A binder at this site faces a mixed chemical problem: the surface sets aromatic and aliphatic side chains among acidic and basic ones, so covering its oily parts also means accommodating its charges. The target is a PIN family toxin from a Burkholderiaceae toxin-antitoxin system.

Target sequence: MSVLDLCPKILGMSTPRLVIDTNVLLDLFVFEDPRVAALHDNITSKRCLVFFCSEMLDEFRDVLGRAQFSLSKEDQNNILRYWQNLGTLASIEHSAPVRCSDPDDQIFINLAFQIRPATLYSKDLALIDLRNNLRDLKIELLTY

The binder is a helical minibinder of 64 residues.

Starting sequence: PSPRLRRELQKEMRLLKSFHRFLMRRLNKALAAGIPADAPEIAELRRMIREVERMMAIVAELSQ

A model of the two together, with the target as the first chain:
Amino acid sequence: MSVLDLCPKILGMSTPRLVIDTNVLLDLFVFEDPRVAALHDNITSKRCLVFFCSEMLDEFRDVLGRAQFSLSKEDQNNILRYWQNLGTLASIEHSAPVRCSDPDDQIFINLAFQIRPATLYSKDLALIDLRNNLRDLKIELLTY
Amino acid sequence: PSPRLRRELQKEMRLLKSFHRFLMRRLNKALAAGIPADAPEIAELRRMIREVERMMAIVAELSQ
Repeated sequence: MSVLDLCPKILGMSTPRLVIDTNVLLDLFVFEDPRVAALHDNITSKRCLVFFCSEMLDEFRDVLGRAQFSLSKEDQNNILRYWQNLGTLASIEHSAPVRCSDPDDQIFINLAFQIRPATLYSKDLALIDLRNNLRDLKIELLTY
Repeated sequence: PSPRLRRELQKEMRLLKSFHRFLMRRLNKALAAGIPADAPEIAELRRMIREVERMMAIVAELSQ
């Protein structure tokens, strides 16, 4: 049994705080991509805490409704409610001192900045290009 | 395309690629589990894959 299997509070470590972009949410909860299986387990077991704002939830709702995904209205609502219950809703108070070339992605940076130290999961190239600037702000960008 | 439209097309392509990967995994898993190639489930997966590939081609063309 690894010491890392213990509750973070027992180890005296803070629980990691995560912000997750919409494409990664689809991989987690719709596509069940094996590359994020460990992340899924960490989120559902509360070994990581996830945060979102209302705009991120609106984006997830809109994407879940895309016809090509063939999700029933019931499934769309169940997935969204499940995600809402797993995490913490936050209101973004301030803009981060780092700007993304894609303004639609700025909200993910701003929230991660507010809840520092934070981890931002994304496959978006515009965010990946900022990895070093984000690290200077105590925001670790992870991708797969 | 405008800079805003280009960004939207890039995001759409990323979503389509994620969905395409999902469908291919489902197809490969079903075939590996012994589901016959002519089963309705396989035919439906192949139709969805073709539709996603058509959408990806359209997005790629619009991005030029």

All structures and outcomes here come from computed predictions, and none has been confirmed by experiment. Each design makes one substitution in the working design, meaning the best binder so far, and is compared with it.

## Design 1: Phe22→Tyr

Binder Phe22 rests against target Phe31. True or false: with Phe22→Tyr, the binder is predicted to bind less well than the starting design?

False; it is predicted to bind better, and Tyr22 is carried forward. The ring still meets Phe31, while binder Leu15 gains contact with target Leu26 and binder Ser18 gains a hydrogen bond to target Asp27. The new hydroxyl has no evident partner, so the benefit may come from how the helix settles.

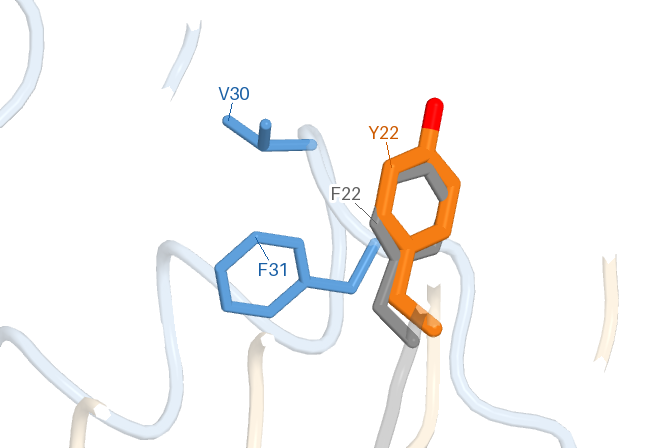
Phe22→Tyr, with the old side chain in gray, the new one in orange, and target Val30 and Phe31 in blue. Each close-up shows one of several predicted models, with close polar atoms joined by dashes; the description keeps to bonds found in a majority of the models.

## Design 2: Lys17→Glu

Binder Lys17 makes no lasting contact with the target. Before Lys17→Glu goes on an order sheet, is it expected to hurt binding?

No, the prediction is essentially neutral, and the working design keeps Lys17. Glu17 also finds no steady partner, which probably explains why reversing the charge matters so little.

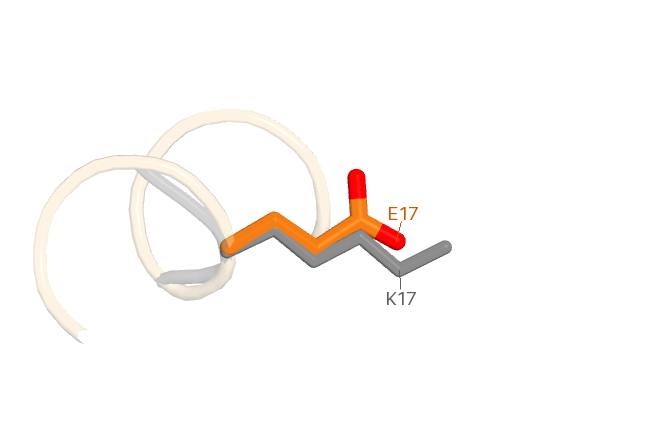
Lys17→Glu, with no target residue close enough to be drawn.

## Design 3: Tyr22→Thr

Binder Tyr22 lies against target Phe31. Does Tyr22→Thr gain or lose predicted affinity relative to the working design?

It loses a great deal, and the binder can no longer be placed reliably. A short threonine probably cannot cover Phe31 as a ring does, even though it retains a hydroxyl.

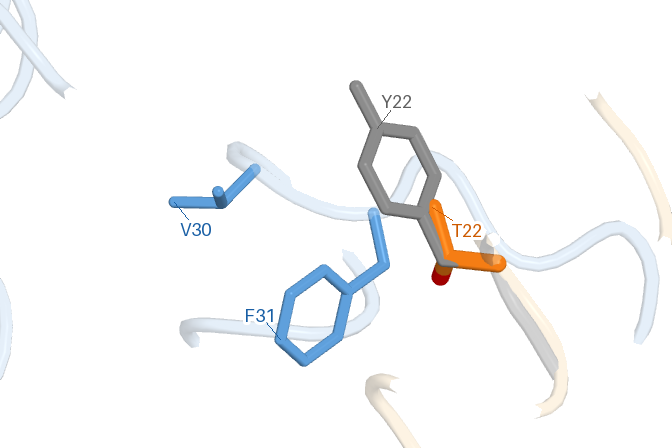
Tyr22→Thr laid onto the working design's pose, beside target Val30 and Phe31.

## Design 4: Ser18→Lys

Binder Ser18 hydrogen-bonds to target Asn23, Asp27 and Lys123 and touches target Phe31. True or false: Ser18→Lys weakens predicted binding?

True, and by a wide margin. No dependable bound arrangement emerges. Lysine may be too long for the space serine fills, and it would bring positive charge close to target Lys123.

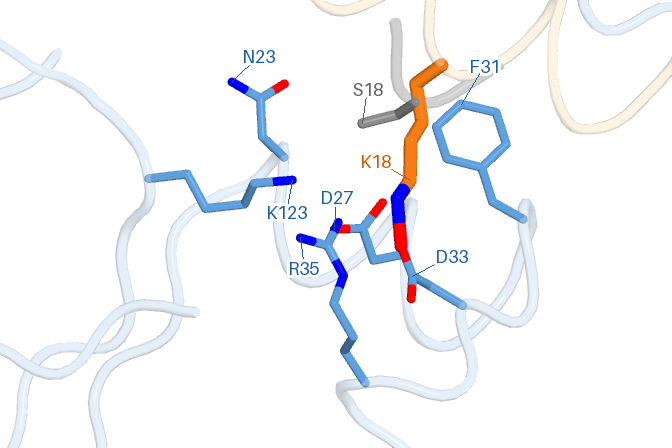
Ser18→Lys among target Asn23, Asp27, Phe31 and Lys123.

## Design 5: Tyr22→Leu

Tyr22→Leu puts an aliphatic side chain where the binder's ring meets target Phe31. Should we expect it to hurt binding?

Yes, predicted binding suffers badly, and the binder's position becomes uncertain. Taken with threonine, this suggests that hydrophobicity alone is insufficient and that a broad, flat ring matters.

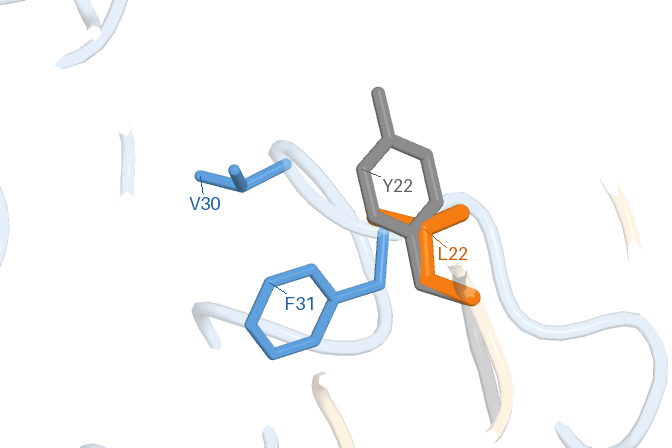
Tyr22→Leu overlaid on the working design's pose, near target Val30 and Phe31.

## Design 6: Arg21→Pro

Binder Arg21 forms a salt bridge with target Asp33 and lies against the like-charged target Arg35. Does Arg21→Pro raise or lower computed affinity?

It lowers it sharply. Pro21 holds no steady contact, and binder Arg25 loses both its salt bridge to target Asp33 and its contact with target Pro34. Proline lacks the backbone NH that a helix uses for hydrogen bonding, so a local distortion may spread the damage to the next turn.

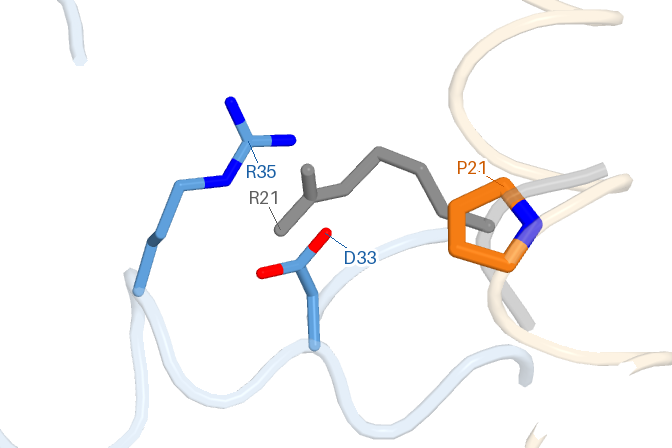
Arg21→Pro beside target Asp33 and Arg35.

## Design 7: Phe19→Asn

Binder Phe19 nestles against target Phe31, Gln68 and Phe69. True or false: with Phe19→Asn, modelled binding falls short of the working design's?

True, it falls far short. Asn19 still touches both target rings but loses Gln68. Binder Leu15 also parts from target Leu26, and binder Arg25 loses its salt bridge to target Asp33. A small polar amide is probably a poor match for this aromatic patch.

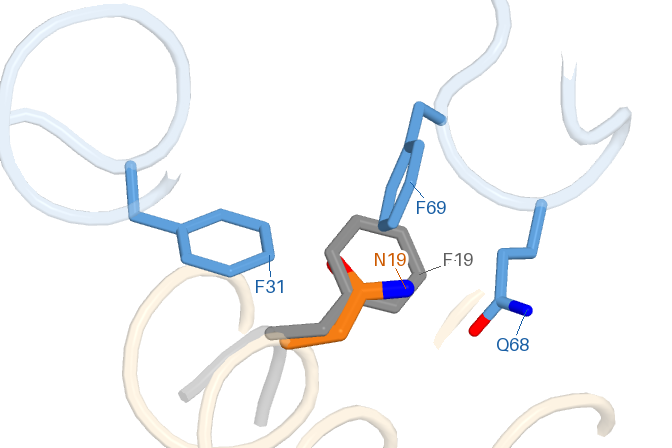
Phe19→Asn with target Phe31, Gln68 and Phe69.

## Design 8: Arg7→Val

Binder Arg7 leans on target Asp102. Would ordering Arg7→Val mean a cost in predicted binding?

Yes, binding is predicted to suffer. Val7 still touches Asp102, but binder Leu15 loses target Leu26 and binder Ser18 loses its hydrogen bond to target Asp27. A nonpolar, beta-branched residue may suit neither the acidic neighbour nor the helix.

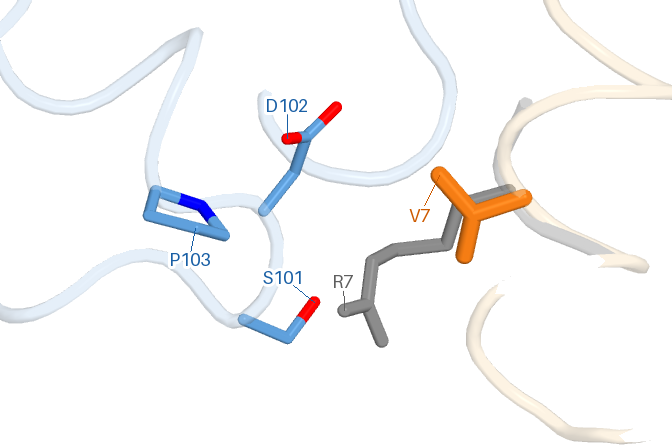
Arg7→Val near target Ser101, Asp102 and Pro103.

## Design 9: Phe19→Val

Phe19→Val places a smaller hydrophobic residue where the binder meets target Phe31, Gln68 and Phe69. Is affinity predicted to rise or fall?

It falls steeply, and the modelled complex has no trustworthy arrangement. Valine is nonpolar yet fares badly, as asparagine does, so the reach of the phenyl ring seems important.

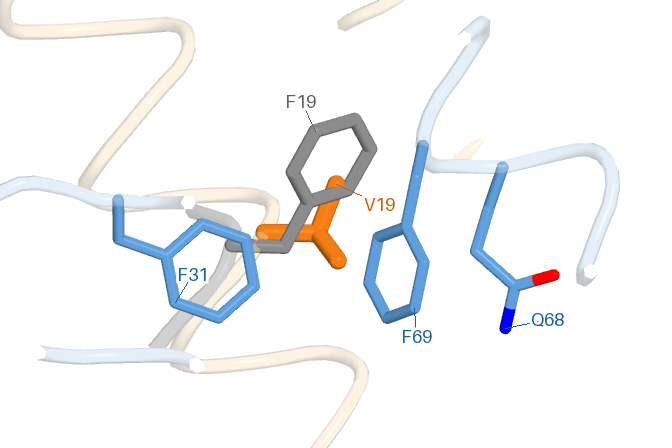
Phe19→Val beside target Phe31, Gln68 and Phe69.

## Design 10: Tyr22→Arg

Tyr22→Arg exchanges the binder ring on target Phe31 for a long, charged side chain. True or false: the predicted hold on the target weakens?

True, it weakens greatly, leaving the binder without a well-defined placement. Arginine can stack on aromatic rings, but here its flexible chain apparently cannot stand in for one.

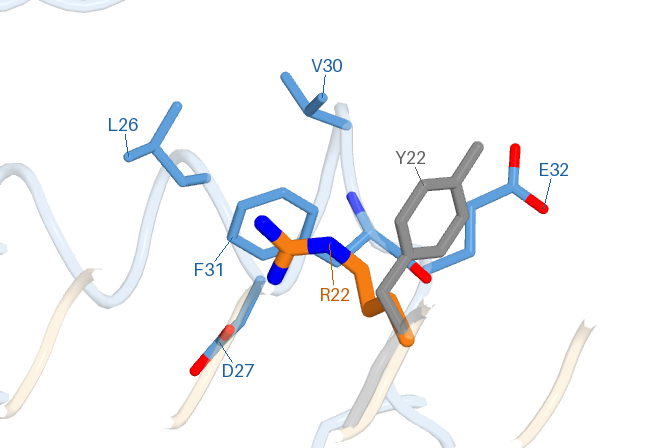
Tyr22→Arg laid onto the working design's pose, with target Asp27, Val30, Phe31 and Glu32.

## Design 11: Leu15→Phe

Binder Leu15 sits among target Leu26, Arg66 and Phe69. Before ordering Leu15→Phe, should we expect it to harm binding?

Yes, the predicted harm is severe, and where the binder sits is unresolved. Both residues are hydrophobic, so shape is the likely cause: a rigid ring may overfill the space that leucine occupies.

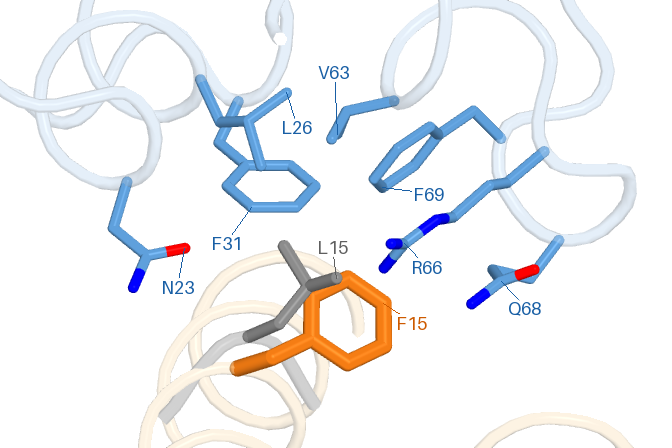
Leu15→Phe among target Leu26, Phe31, Val63, Arg66 and Phe69.

## Design 12: Arg25→Asn

Binder Arg25 hydrogen-bonds to the backbone of target Phe31, forms a salt bridge with target Asp33 and touches target Pro34. Does Arg25→Asn gain or lose modelled affinity?

It loses heavily. Asn25 only grazes Pro34, and binder Leu15 slips away from target Leu26. Asparagine presumably lacks both the length to reach the backbone and the charge to pair with Asp33.

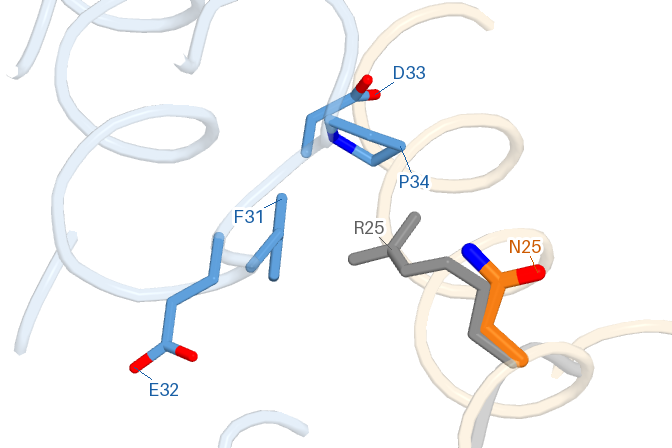
Arg25→Asn beside target Phe31, Glu32, Asp33 and Pro34.

## Design 13: Ser18→Phe

Binder Ser18 touches target Phe31 while hydrogen-bonding to target Asn23, Asp27 and Lys123. True or false: Ser18→Phe is expected to bind less well than the working design?

True, far less well, with no credible docking in the prediction. Phenylalanine cannot make serine's hydrogen bonds and, like lysine, is probably too bulky here.

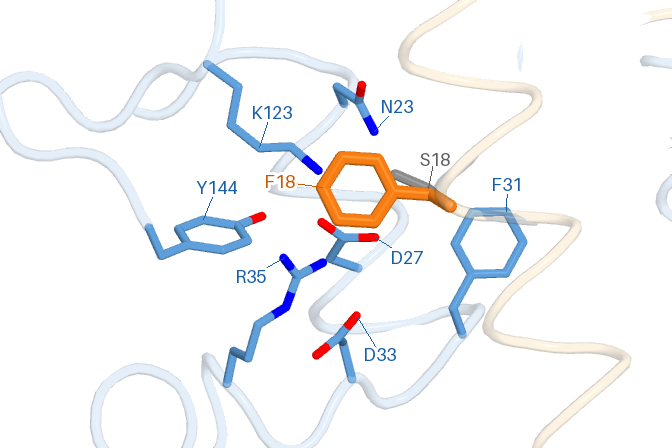
Ser18→Phe overlaid on the working design's pose, among target Asn23, Asp27, Phe31 and Lys123.

## Design 14: Met55→Gln

Met55, on the binder's second helix, only brushes target Gln68. If Met55→Gln goes on the order sheet, does predicted binding suffer?

No, the substitution is predicted to help, and Gln55 joins Tyr22 in the working design. Its amide hydrogen-bonds to Gln68. Glutamine is about as long as methionine, so it plausibly turns a glancing contact into a specific one without needing more room.

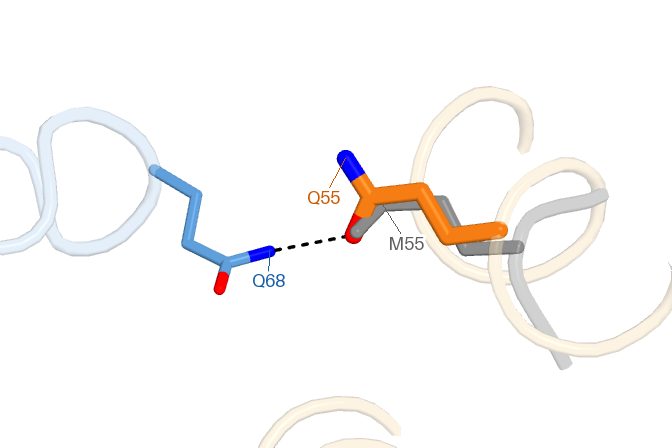
Met55→Gln next to target Gln68.

## Design 15: Arg25→His

Binder Arg25 engages target Asp33, Pro34 and the backbone of Phe31. Which way, if either, does Arg25→His move predicted affinity?

Down, by a large amount. His25 keeps no steady contact, and the hydrogen bond from binder Gln55 to target Gln68 disappears. Histidine is shorter and mostly uncharged, so it probably shares asparagine's shortcomings.

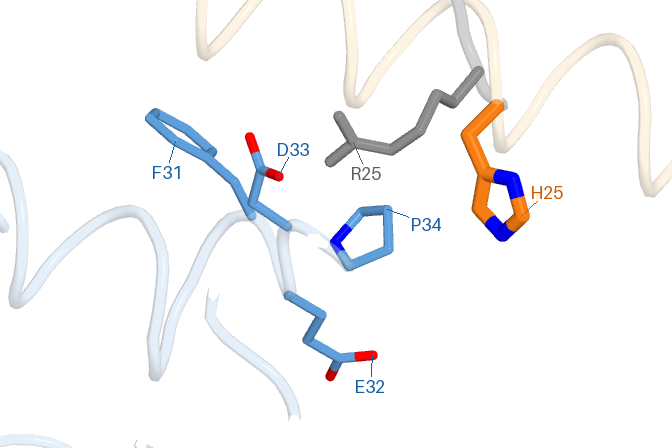
Arg25→His with target Phe31, Glu32, Asp33 and Pro34.

## Design 16: Ser18→Asn

In the current working design, binder Ser18 hydrogen-bonds to target Asn23 and Lys123 and touches target Phe31. True or false: Ser18→Asn reduces computed binding?

True, and the reduction is large. Asn18 keeps the Phe31 contact and the Lys123 bond but loses Asn23, and binder Gln55 loses its bond to target Gln68. Binder Glu8 is no longer near the like-charged target Asp102, which evidently does not compensate. Even a modestly larger polar residue seems too much for this position.

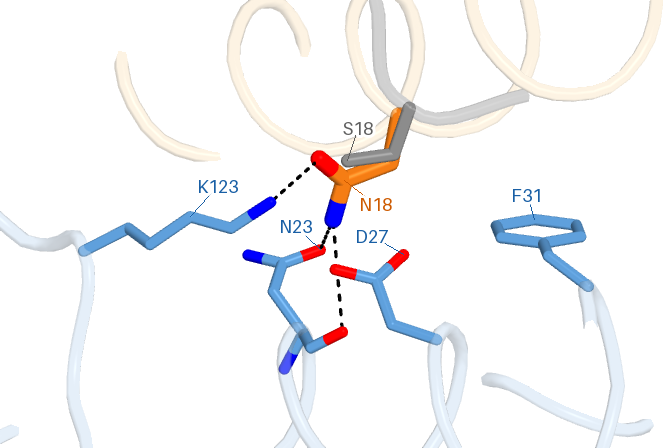
Ser18→Asn among target Asn23, Asp27, Phe31 and Lys123.

## Design 17: Arg14→Ile

Binder Arg14 lies along target Lys123 and Asp124, forming a salt bridge with the latter. Before Arg14→Ile is ordered, is it expected to hurt binding?

No, predicted binding improves, and Ile14 is carried forward. It fits against target Asn23 and Lys123, although the salt bridge is gone and binder Ser18 loses its hydrogen bond to Asn23. Compact nonpolar packing may outweigh those losses, but the contacts alone do not settle the reason.

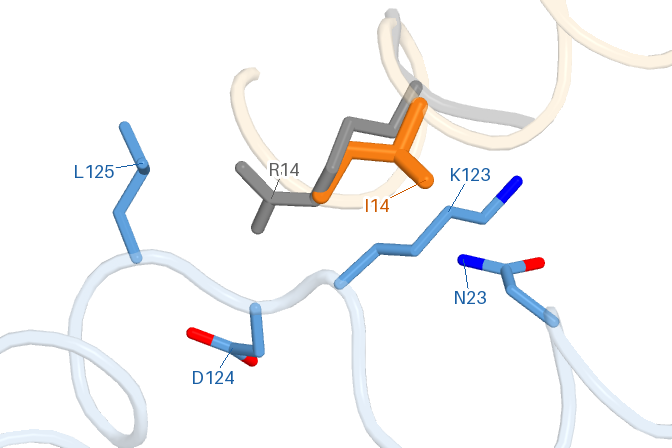
Arg14→Ile beside target Asn23, Lys123, Asp124 and Leu125.

## Design 18: Arg7→Asn

Binder Arg7 now both touches target Asp102 and forms a salt bridge with it. Does Arg7→Asn gain or lose predicted affinity?

Neither; predicted affinity is about the same, and Arg7 stays. Asn7 just skims target Ser101 and Asp102, while binder Gln10 gains contact with target Leu125 and binder Lys11 with target Asp124. These may offset the lost salt bridge. A polar residue may also suit this spot better than valine, though the two are tested in different working designs.

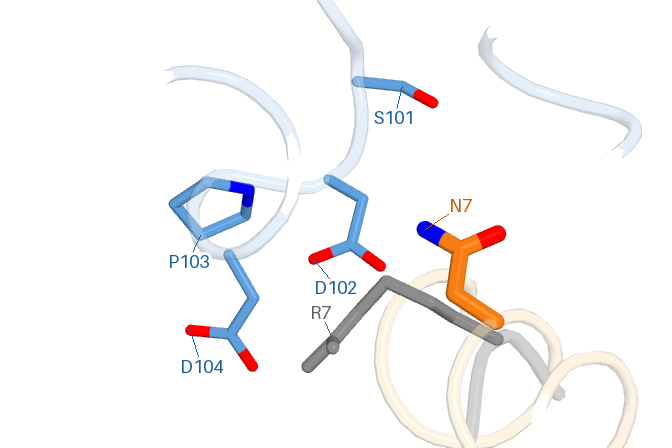
Arg7→Asn near target Ser101, Asp102, Pro103 and Asp104.

## Design 19: Phe19→Asp

Phe19→Asp puts a carboxylate where the binder's ring contacts target Phe31, Gln68 and Phe69. True or false: predicted binding is weaker than the working design's?

True, much weaker, and the binder has no reliable position. Aspartate removes the ring, as asparagine and valine do, and probably adds the cost of burying a charge.

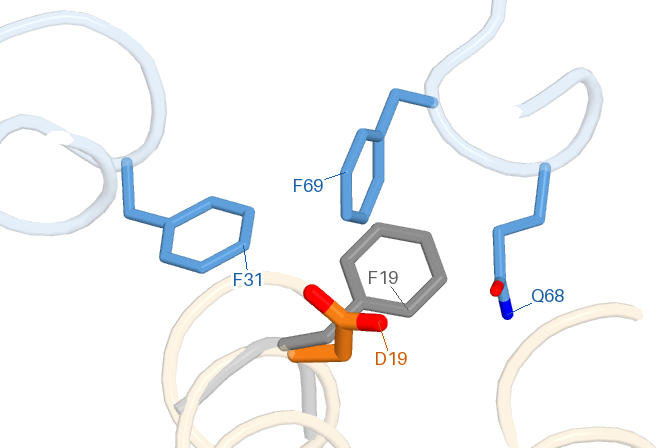
Phe19→Asp laid onto the working design's pose, beside target Phe31, Gln68 and Phe69.

## What this target wants

The best overall is design 17, which combines Phe22→Tyr, Met55→Gln and Arg14→Ile. It is predicted to bind far better than the starting design, and its interface is modelled with confidence.

Final sequence: PSPRLRRELQKEMILLKSFHRYLMRRLNKALAAGIPADAPEIAELRRMIREVERQMAIVAELSQ

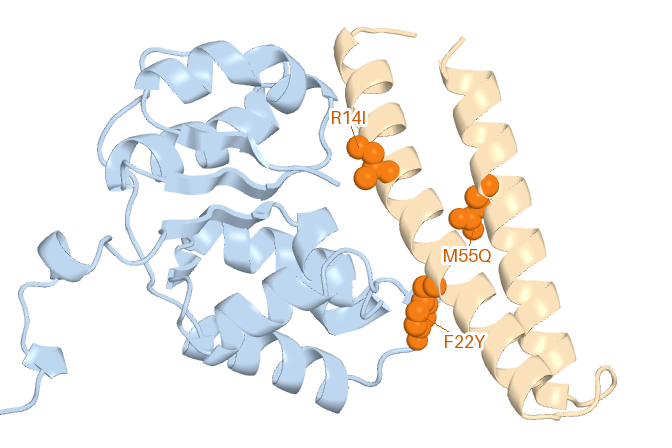
The whole final complex, with the target in pale blue, the binder in pale orange, and binder Ile14, Tyr22 and Gln55 as orange spheres.

The predictions favor an interface carried by the binder's first helix and centred on target Phe31. They favor aromatic rings at binder positions 19 and 22, with phenylalanine at the first and tyrosine ahead of phenylalanine at the second. Beside these, binder Leu15 fits against target Leu26 and Phe69, and the small binder Ser18 hydrogen-bonds to target Asp27 and Lys123.

Around that core, they favor the long, positive binder Arg25 for target Asp33 and the Phe31 backbone, a nonpolar Ile14 against target Asn23 and Lys123, and the amide of Gln55 for target Gln68. Binder position 7 accepts arginine or asparagine, and position 17 either charge. Binder Lys11 pairs with target Asp102, Asp105 and Asp124, and binder Glu12 with target Arg66, but neither is varied, so their importance is untested.

The predictions argue against removing either ring, enlarging Ser18, or putting phenylalanine at binder position 15. They also disfavor a shorter, neutral residue at 25, valine at 7, and proline within the helix at 21.